Student: The target is a HlyD family secretion protein from Rhodobacterales: MLFDPEPGETVQKLMSVTLAEFETGVARLTGAAAVSTGAVYDLSPAAAGKPVTAHFVPQPDAVLGGLVRLPRVQVTLDLRALDKDARAGFVLQFDRVFQRGGG

The starting design is an 80-residue minibinder: MSESERRAIRLRARLAEHIRDLLSYREEDFDKYERSYKKIIRTDYKLAKAMKKHRKGAEELIKKFDKLYRERRRRYLANQ

Structure prediction before any mutation:
């Protein structure tokens, strides 16, 4: 997933996560078990109750160089209920939750 | 399954994890991005030795991440 320094009303992210990893991340983000209707996750607990959602759309796995297989998901954040500064803060919080590696 | 084959399986899994790490970092986290890139290069080298074969797909994969790294590094330096 690439960096997005100035998020708009919706933000699309190509993420490498499984469903289980995504739901765990959503639970960390919101402080409660992940809540969804279909493929749309309720993120409002992380947005002071404002209607913010993530649409989780699995893609075919990426197979790179015939060597590695990665899960691939298009995640669309609907941030229309947030003002510009709140959008930036929310995206930073989201990215921190889903950031990988040693820390 | 041989020891060489088991090692190759573990190295491929490790390579996948380093790539997933690299793709997860925000633009401003260049130090983390760079560390993951170096792990990708190092792990591919070990994988090539464990597989005892040149693989054209591996060259393609490494060229892709080298290009992404150079682009990311250029943007980082331009924003210093």
């Amino acid at each position: 997933m690439l960096f997005d320094p100035e998020p708009g009303e919706t933000v699309q992210k190509l993420m490498s996560v499984t469903l289980a990893e995504f739901e765990t991340g959503v639970a960390r983000l919101t402080g409660a078990a992940a809540v969804s209707t279909g493929a749309v996750y309720d993120l409002s607990p992380a947005a002071a109750g404002k209607p913010v959602t993530a649409h989780f759309v699995p893609q075919p796995d990426a197979v790179l160089g015939g060597l590695v297989r990665l899960p691939r998901v298009q995640v669309t954040l609907d941030l229309r209920a947030l003002d510009k500064d709140a959008r930036a803060g929310f995206v930073l919080q989201f990215d921190r939750v889903f950031q990988r590696g040693g820390g | 399954m041989s020891e060489s084959e088991r090692r190759a399986i573990r190295l491929r899994a490790r390579l996948a994890e380093h790539i997933r790490d690299l793709l997860s970092y925000r633009e401003e986290d260049f130090d983390k991005y760079e560390r993951s890139y170096k792990k990708i290069i190092r792990t591919d080298y070990k994988l090539a030795k464990a597989m005892k074969k040149h693989r054209k797909g591996a060259e393609e994969l490494i060229k892709k991440f080298d290009k992404l790294y150079r682009e990311r590094r250029r943007r980082y330096l331009a924003n210093q």

How does it sit?

Tutor: Its first helix lays L15, A16 and I19 against a hydrophobic patch formed by target L64, V68 and L70. Binder R20 reaches target S16 and E21, while binder E17 and D21 pair with target R100. The following loop and the other helices add further contacts. All structures and outcomes here are computed, with no experiment behind them.

Student: The first step changes the binder by E27F/D44A. Loop residue E27 rests against target F3, and D44, in the second helix, grazes target L67. Would this be expected to raise or lower binding?

Tutor: Raise it, most likely, so this becomes the parent, the design that further changes build on. F27 meets target L2 and F3, A44 has no lasting contact, and binder H54 and L61 now reach target L67. A ring plausibly suits those greasy neighbours better than an acid, but neither change can be credited alone.

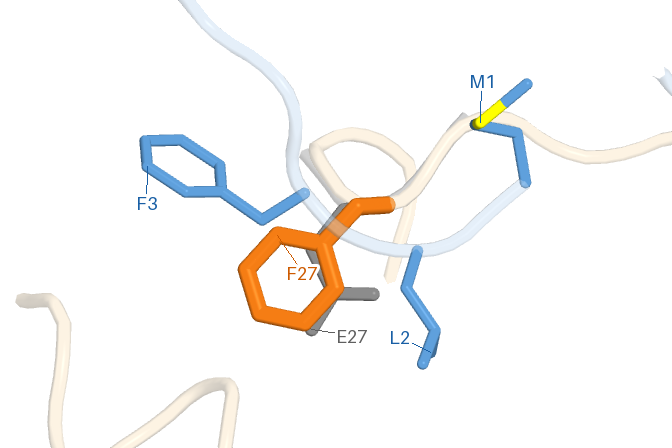
E27F beside target M1, L2 and F3, with the old side chain gray, the new one orange and target residues blue. Throughout, dashed lines are the polar contacts of just the one model drawn; the discussion ignores those that don't recur across predictions.

Student: In the binder's loop, R26 lies against target L92 and forms a salt bridge with target D95. Does R26Y improve binding?

Tutor: No, predicted binding is worse, and the parent stays. Y26 leaves both partners for target L2, and binder F27 loses target F3. A flexible, positive side chain may fit this spot better than a ring.

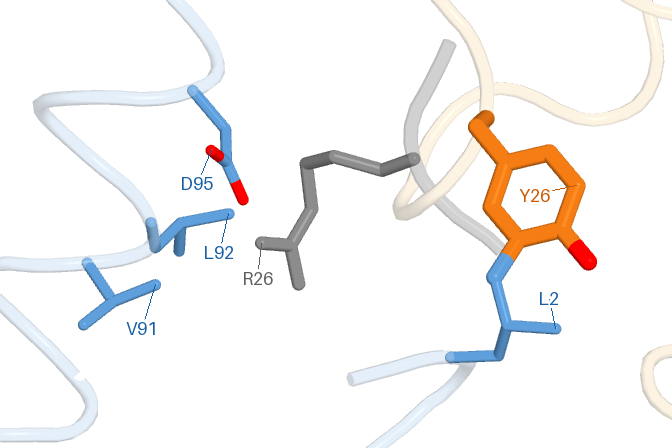
R26Y with target L2, L92 and D95.

Student: R12K/R26F replaces that arginine along with first-helix R12, which touches target L67 and hydrogen-bonds to its backbone. Does it sacrifice binding strength?

Tutor: Yes, modelled strength drops. K12 loses the hydrogen bond. F26 contacts target M1, L92, D95, R96 and Q99 without a salt bridge, and the loop gains backbone bonds to target M1. These new contacts apparently don't repay the losses, though either change could be responsible.

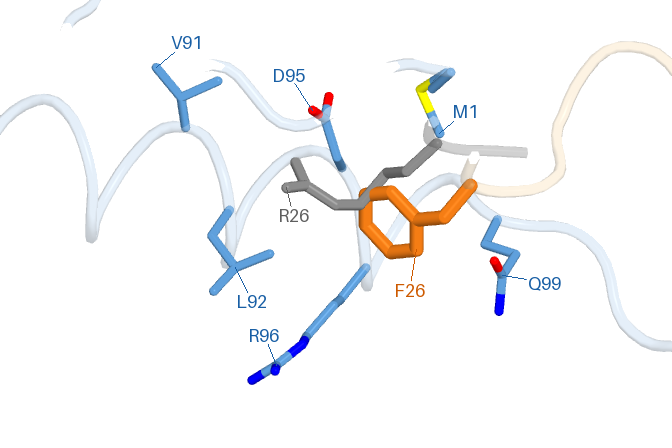
R26F with target M1, L92, D95, R96 and Q99.

Student: D21, in the binder's first helix, makes a salt bridge with target R100. Should D21S be avoided?

Tutor: Not necessarily; it's predicted to be neutral, so the parent stays. S21 lies against target R100 and hydrogen-bonds to its backbone, which may offset the lost charge pair.

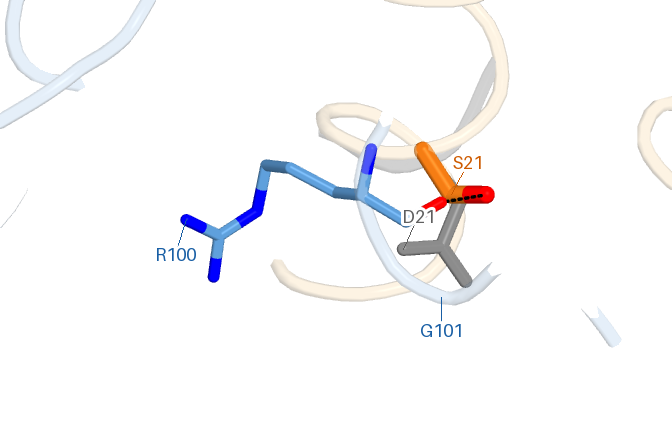
D21S with target R100 and G101.

Student: Binder loop residue D29 only brushes target Q99. Does D29G damage binding?

Tutor: It doesn't; computed binding is stable. G29 makes no regular contact. The bridge from binder R26 to target D95 also disappears, suggesting that this bridge alone doesn't explain the preference for arginine there.

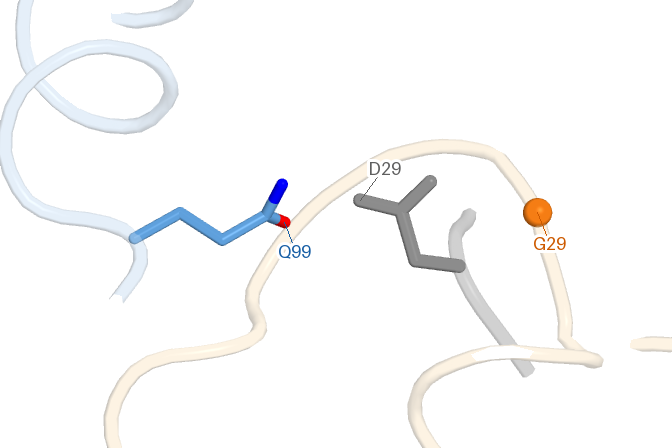
D29G with target Q99.

Student: First-helix R20 hydrogen-bonds to target S16, pairs with target E21 and lies along target L70 and R100. Does binding rise after R20A?

Tutor: No, it falls sharply in the prediction. A20 keeps only the contact with target R100. Alanine presumably lacks both the reach and the polar tip to tie these partners together.

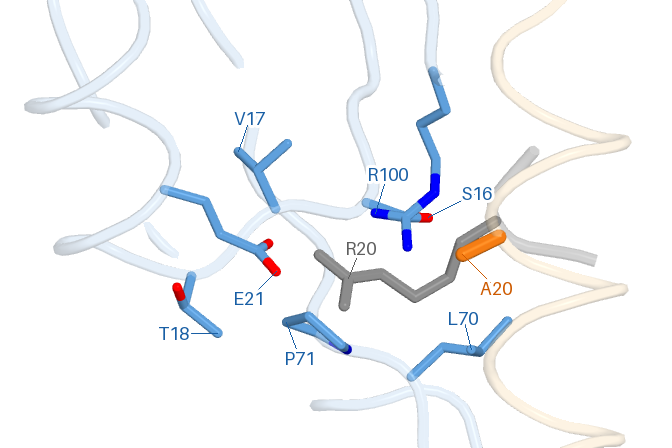
R20A with target S16, E21, L70 and R100.

Student: Binder I19 nestles against target L64 and L70, and binder D29 skims target Q99. Would I19D/D29K raise or lower binding relative to the parent?

Tutor: Lower it greatly, according to the prediction. No reliable pose emerges, so the new contacts are unknown. Burying an acid among leucines is the likeliest cause, although the lysine's effect isn't separated out.

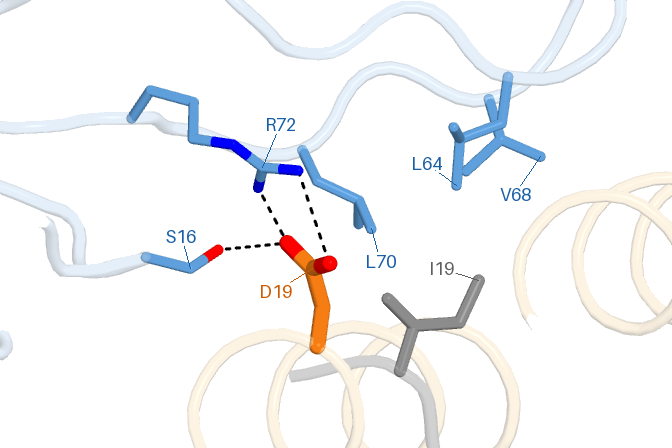
I19D with target L64, V68 and L70.

Student: R20Y/D21Q replaces the binder's links to target S16 and E21, plus a salt bridge to target R100. Does it improve binding?

Tutor: No, predicted binding is far worse, and the binder can't be placed with confidence. Since position 21 tolerates serine while R20A is costly, losing the arginine is the stronger suspect.

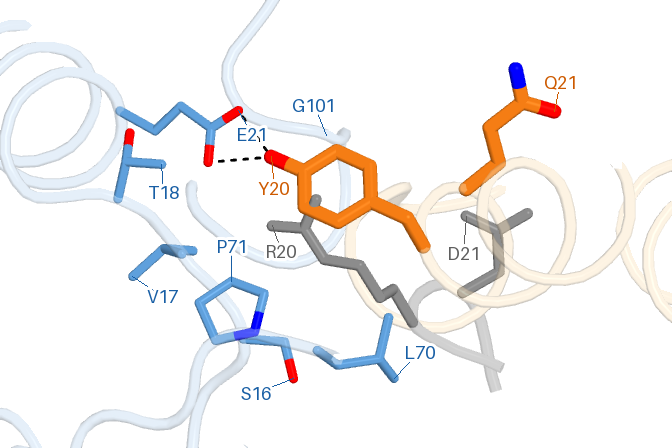
R20Y/D21Q with target S16, E21, L70 and G101.

Student: L23, late in the binder's first helix, hardly reaches target L70. Does L23E sacrifice binding strength?

Tutor: No, predicted strength improves, and this becomes the parent. E23 forms a salt bridge with target R72 and a hydrogen bond to target S16. Binder R20 gives up its bond to that serine's side chain but keeps the one to its backbone. The acid seems to engage polar partners that leucine cannot use.

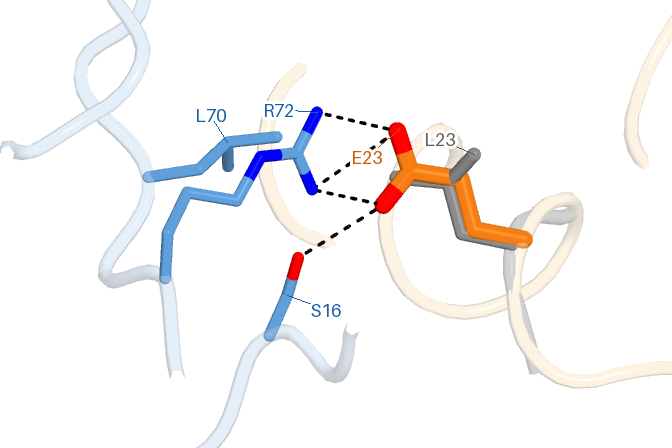
L23E with target S16, L70 and R72.

Student: In this parent, binder D21 still pairs with target R100. Should D21S be avoided here?

Tutor: Not necessarily; the prediction is again neutral, and D21 stays. This time S21 only grazes target R100, while binder Y25 settles against it. The salt bridge looks dispensable, perhaps because binder E17 supplies another.

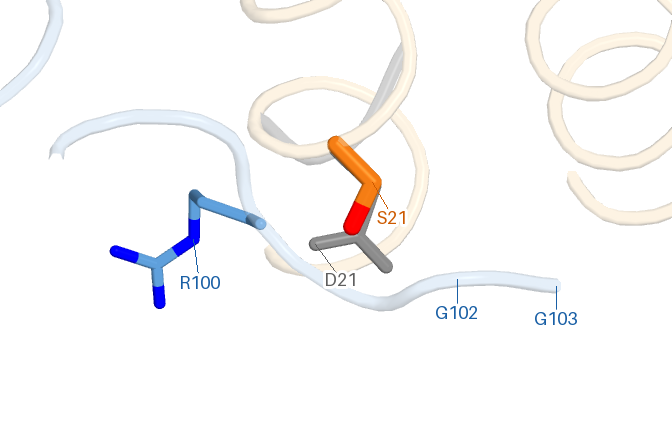
D21S with target R100, G102 and G103.

Student: First-helix L15 rests on target V68. Does L15D damage binding?

Tutor: It does; modelled binding suffers badly, with no trustworthy pose. Aspartate probably pays heavily to shed water beside a valine, and it may also weaken the binder's helix.

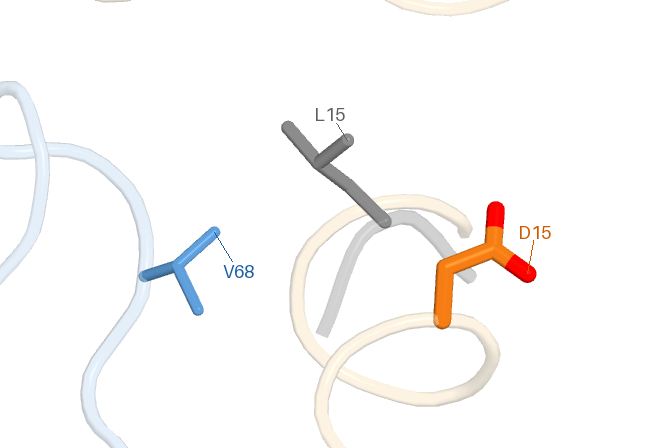
L15D, laid onto the parent's pose, beside target V68.

Student: Its neighbour A16 lightly touches target V68 and L70. Does binding rise after A16G?

Tutor: No, it's expected to stay flat. G16 has the same faint contacts, so the methyl group seems to add little.

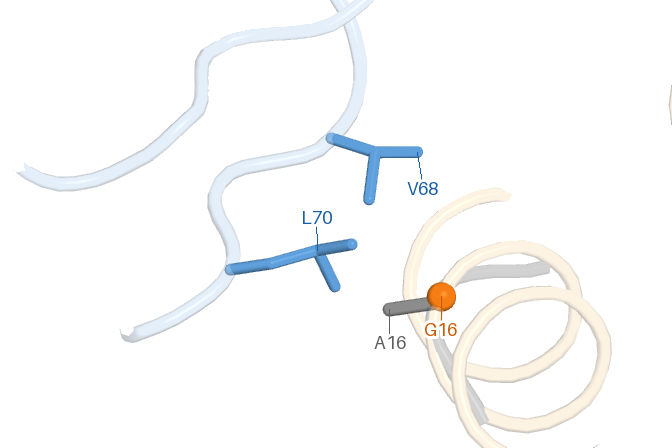
A16G with target V68 and L70.

Student: E3, at the start of the binder's first helix, has no persistent contact with the target. Would E3K raise or lower binding?

Tutor: Neither; predicted binding is essentially unchanged. K3 also stays clear of the target, which probably explains why reversing the charge is tolerated. New contacts elsewhere, with target G102 and G103, bring no evident benefit.

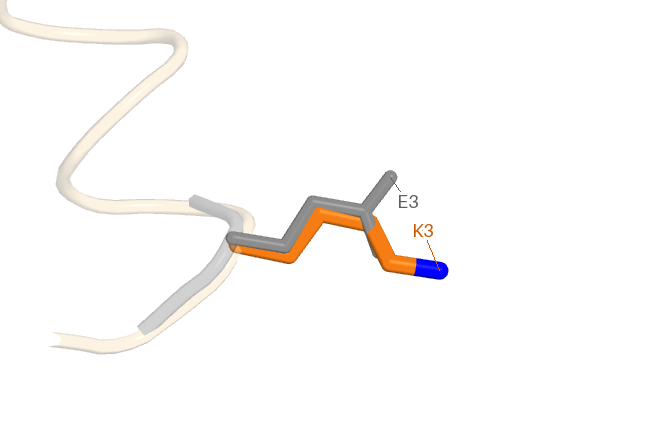
E3K, with no target residue near enough to draw.

Student: Binder E17 pairs with target R100, and third-helix L61 touches target L64, G65 and L67. Does E17S/L61F improve binding?

Tutor: No, it makes computed binding much worse. S17 keeps a hydrogen bond to target R100, and F61 has the same partners as leucine, but binder I19 loses target V68 and binder H54 loses target L67. The missing charge, crowding by the ring, or both could be to blame.

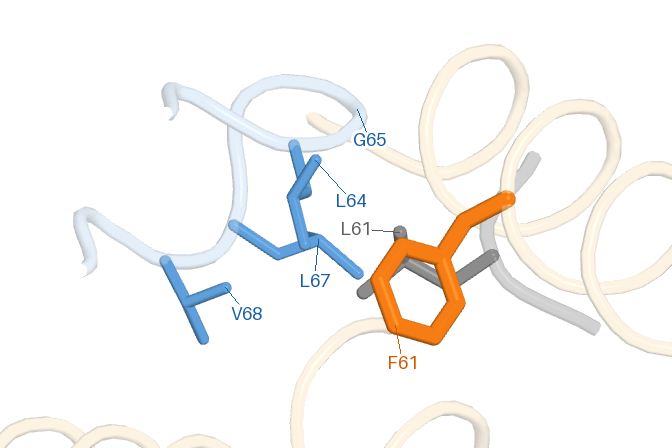
L61F with target L64, G65, L67 and V68.

Student: Binder R20 still bonds to target E21 and the backbone of target S16, and lies along target L70 and R100. Does R20F sacrifice binding strength?

Tutor: Yes, a great deal of predicted strength is lost. F20 touches target S16 and R100 but makes neither polar bond, and binder E17 loses its salt bridge. With both small and bulky replacements faring badly, arginine's charge and hydrogen bonding appear to be what counts.

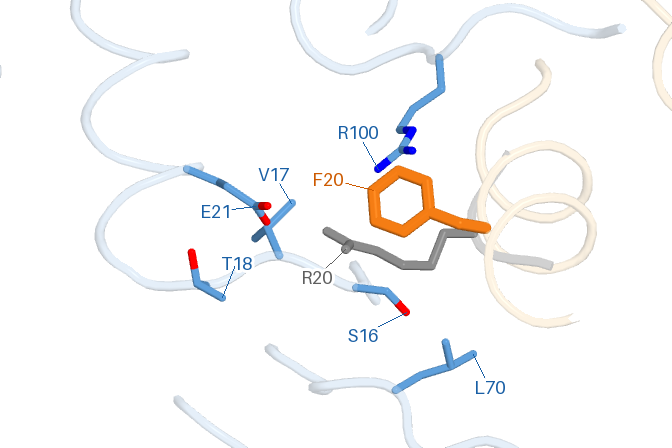
R20F with target S16, E21, L70 and R100.

Student: Binder R12 leans on target L67 and bonds to its backbone, while third-helix K64 grazes target L64. Does R12Q/K64R damage binding?

Tutor: It doesn't; modelled binding holds steady, and the parent is retained. Q12 keeps the backbone hydrogen bond, and R64 remains at the margin. That bond may matter more than the charge at position 12.

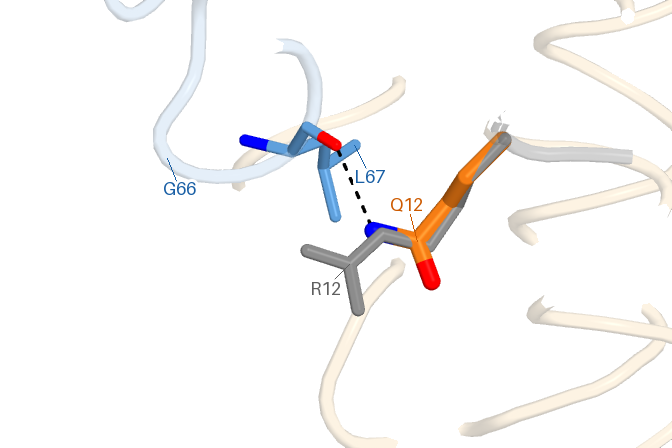
R12Q with target G66 and L67.

Student: Binder loop residue Y25 sits against target Q99 and hydrogen-bonds to the backbone of target R100. Third-helix H54 touches target L67. Does binding rise after Y25Q/H54W?

Tutor: No, it's predicted to fall steeply. W54 still meets target L67, but Q25 only skims target Q99, and binder E17, D21 and S24 lose their salt bridges or packing with target R100. The tyrosine may help hold that stretch in place, though the tryptophan could contribute to the loss.

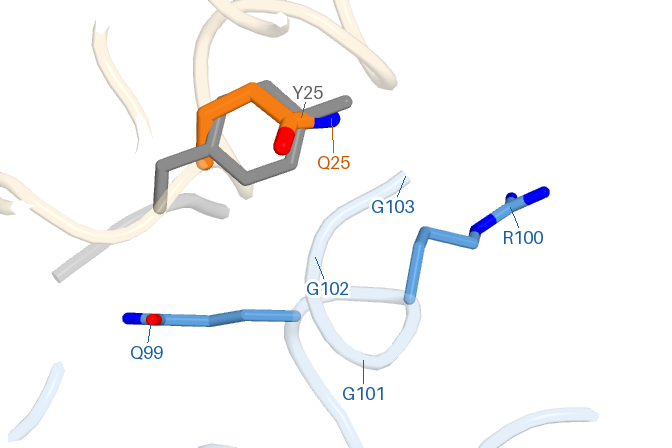
Y25Q with target Q99, R100 and G101 to G103.

Student: Which design comes out best overall?

Tutor: The one carrying L23E/E27F/D44A: MSESERRAIRLRARLAEHIRDLESYRFEDFDKYERSYKKIIRTAYKLAKAMKKHRKGAEELIKKFDKLYRERRRRYLANQ

Its predicted binding is far better than the starting design's, and its interface is modelled with confidence. In this complex binder N79 touches target L2, while F27 is no longer among the clear contacts, so the ring's role remains uncertain.

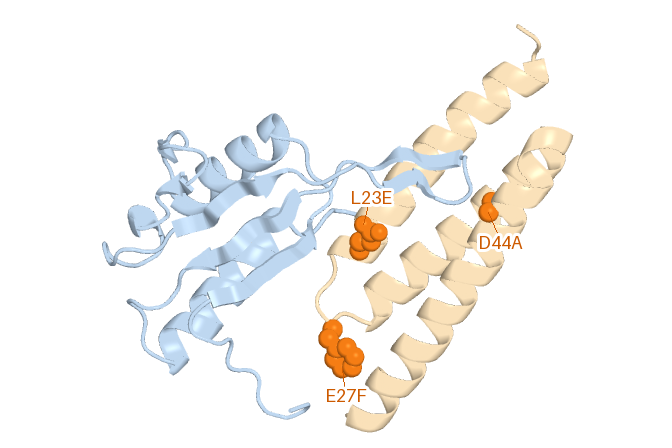
The final complex, with the target pale blue, the binder pale orange and side chains that differ from the start as orange spheres.

Student: So what does this target want from a binder?

Tutor: The predictions favor a helix offering hydrophobic side chains at positions 15 and 19 to target L64, V68 and L70. Beside them, they favor arginine at 20 for target S16 and E21, and glutamate at 23 for target S16 and R72. In the loop, arginine at 26 is preferred, facing target L92 and D95.

Paired changes give more tentative support for keeping binder E17 and Y25 by target R100, binder H54 and L61 by target L67, a hydrogen-bond donor at 12 that reaches the target backbone, and F27 together with A44. Binder positions 3, 16, 21 and 29 each tolerate a replacement without gaining from it. Above all, the predictions argue against acids facing the hydrophobic patch and against replacing binder R20, and less strongly against aromatic rings at 26.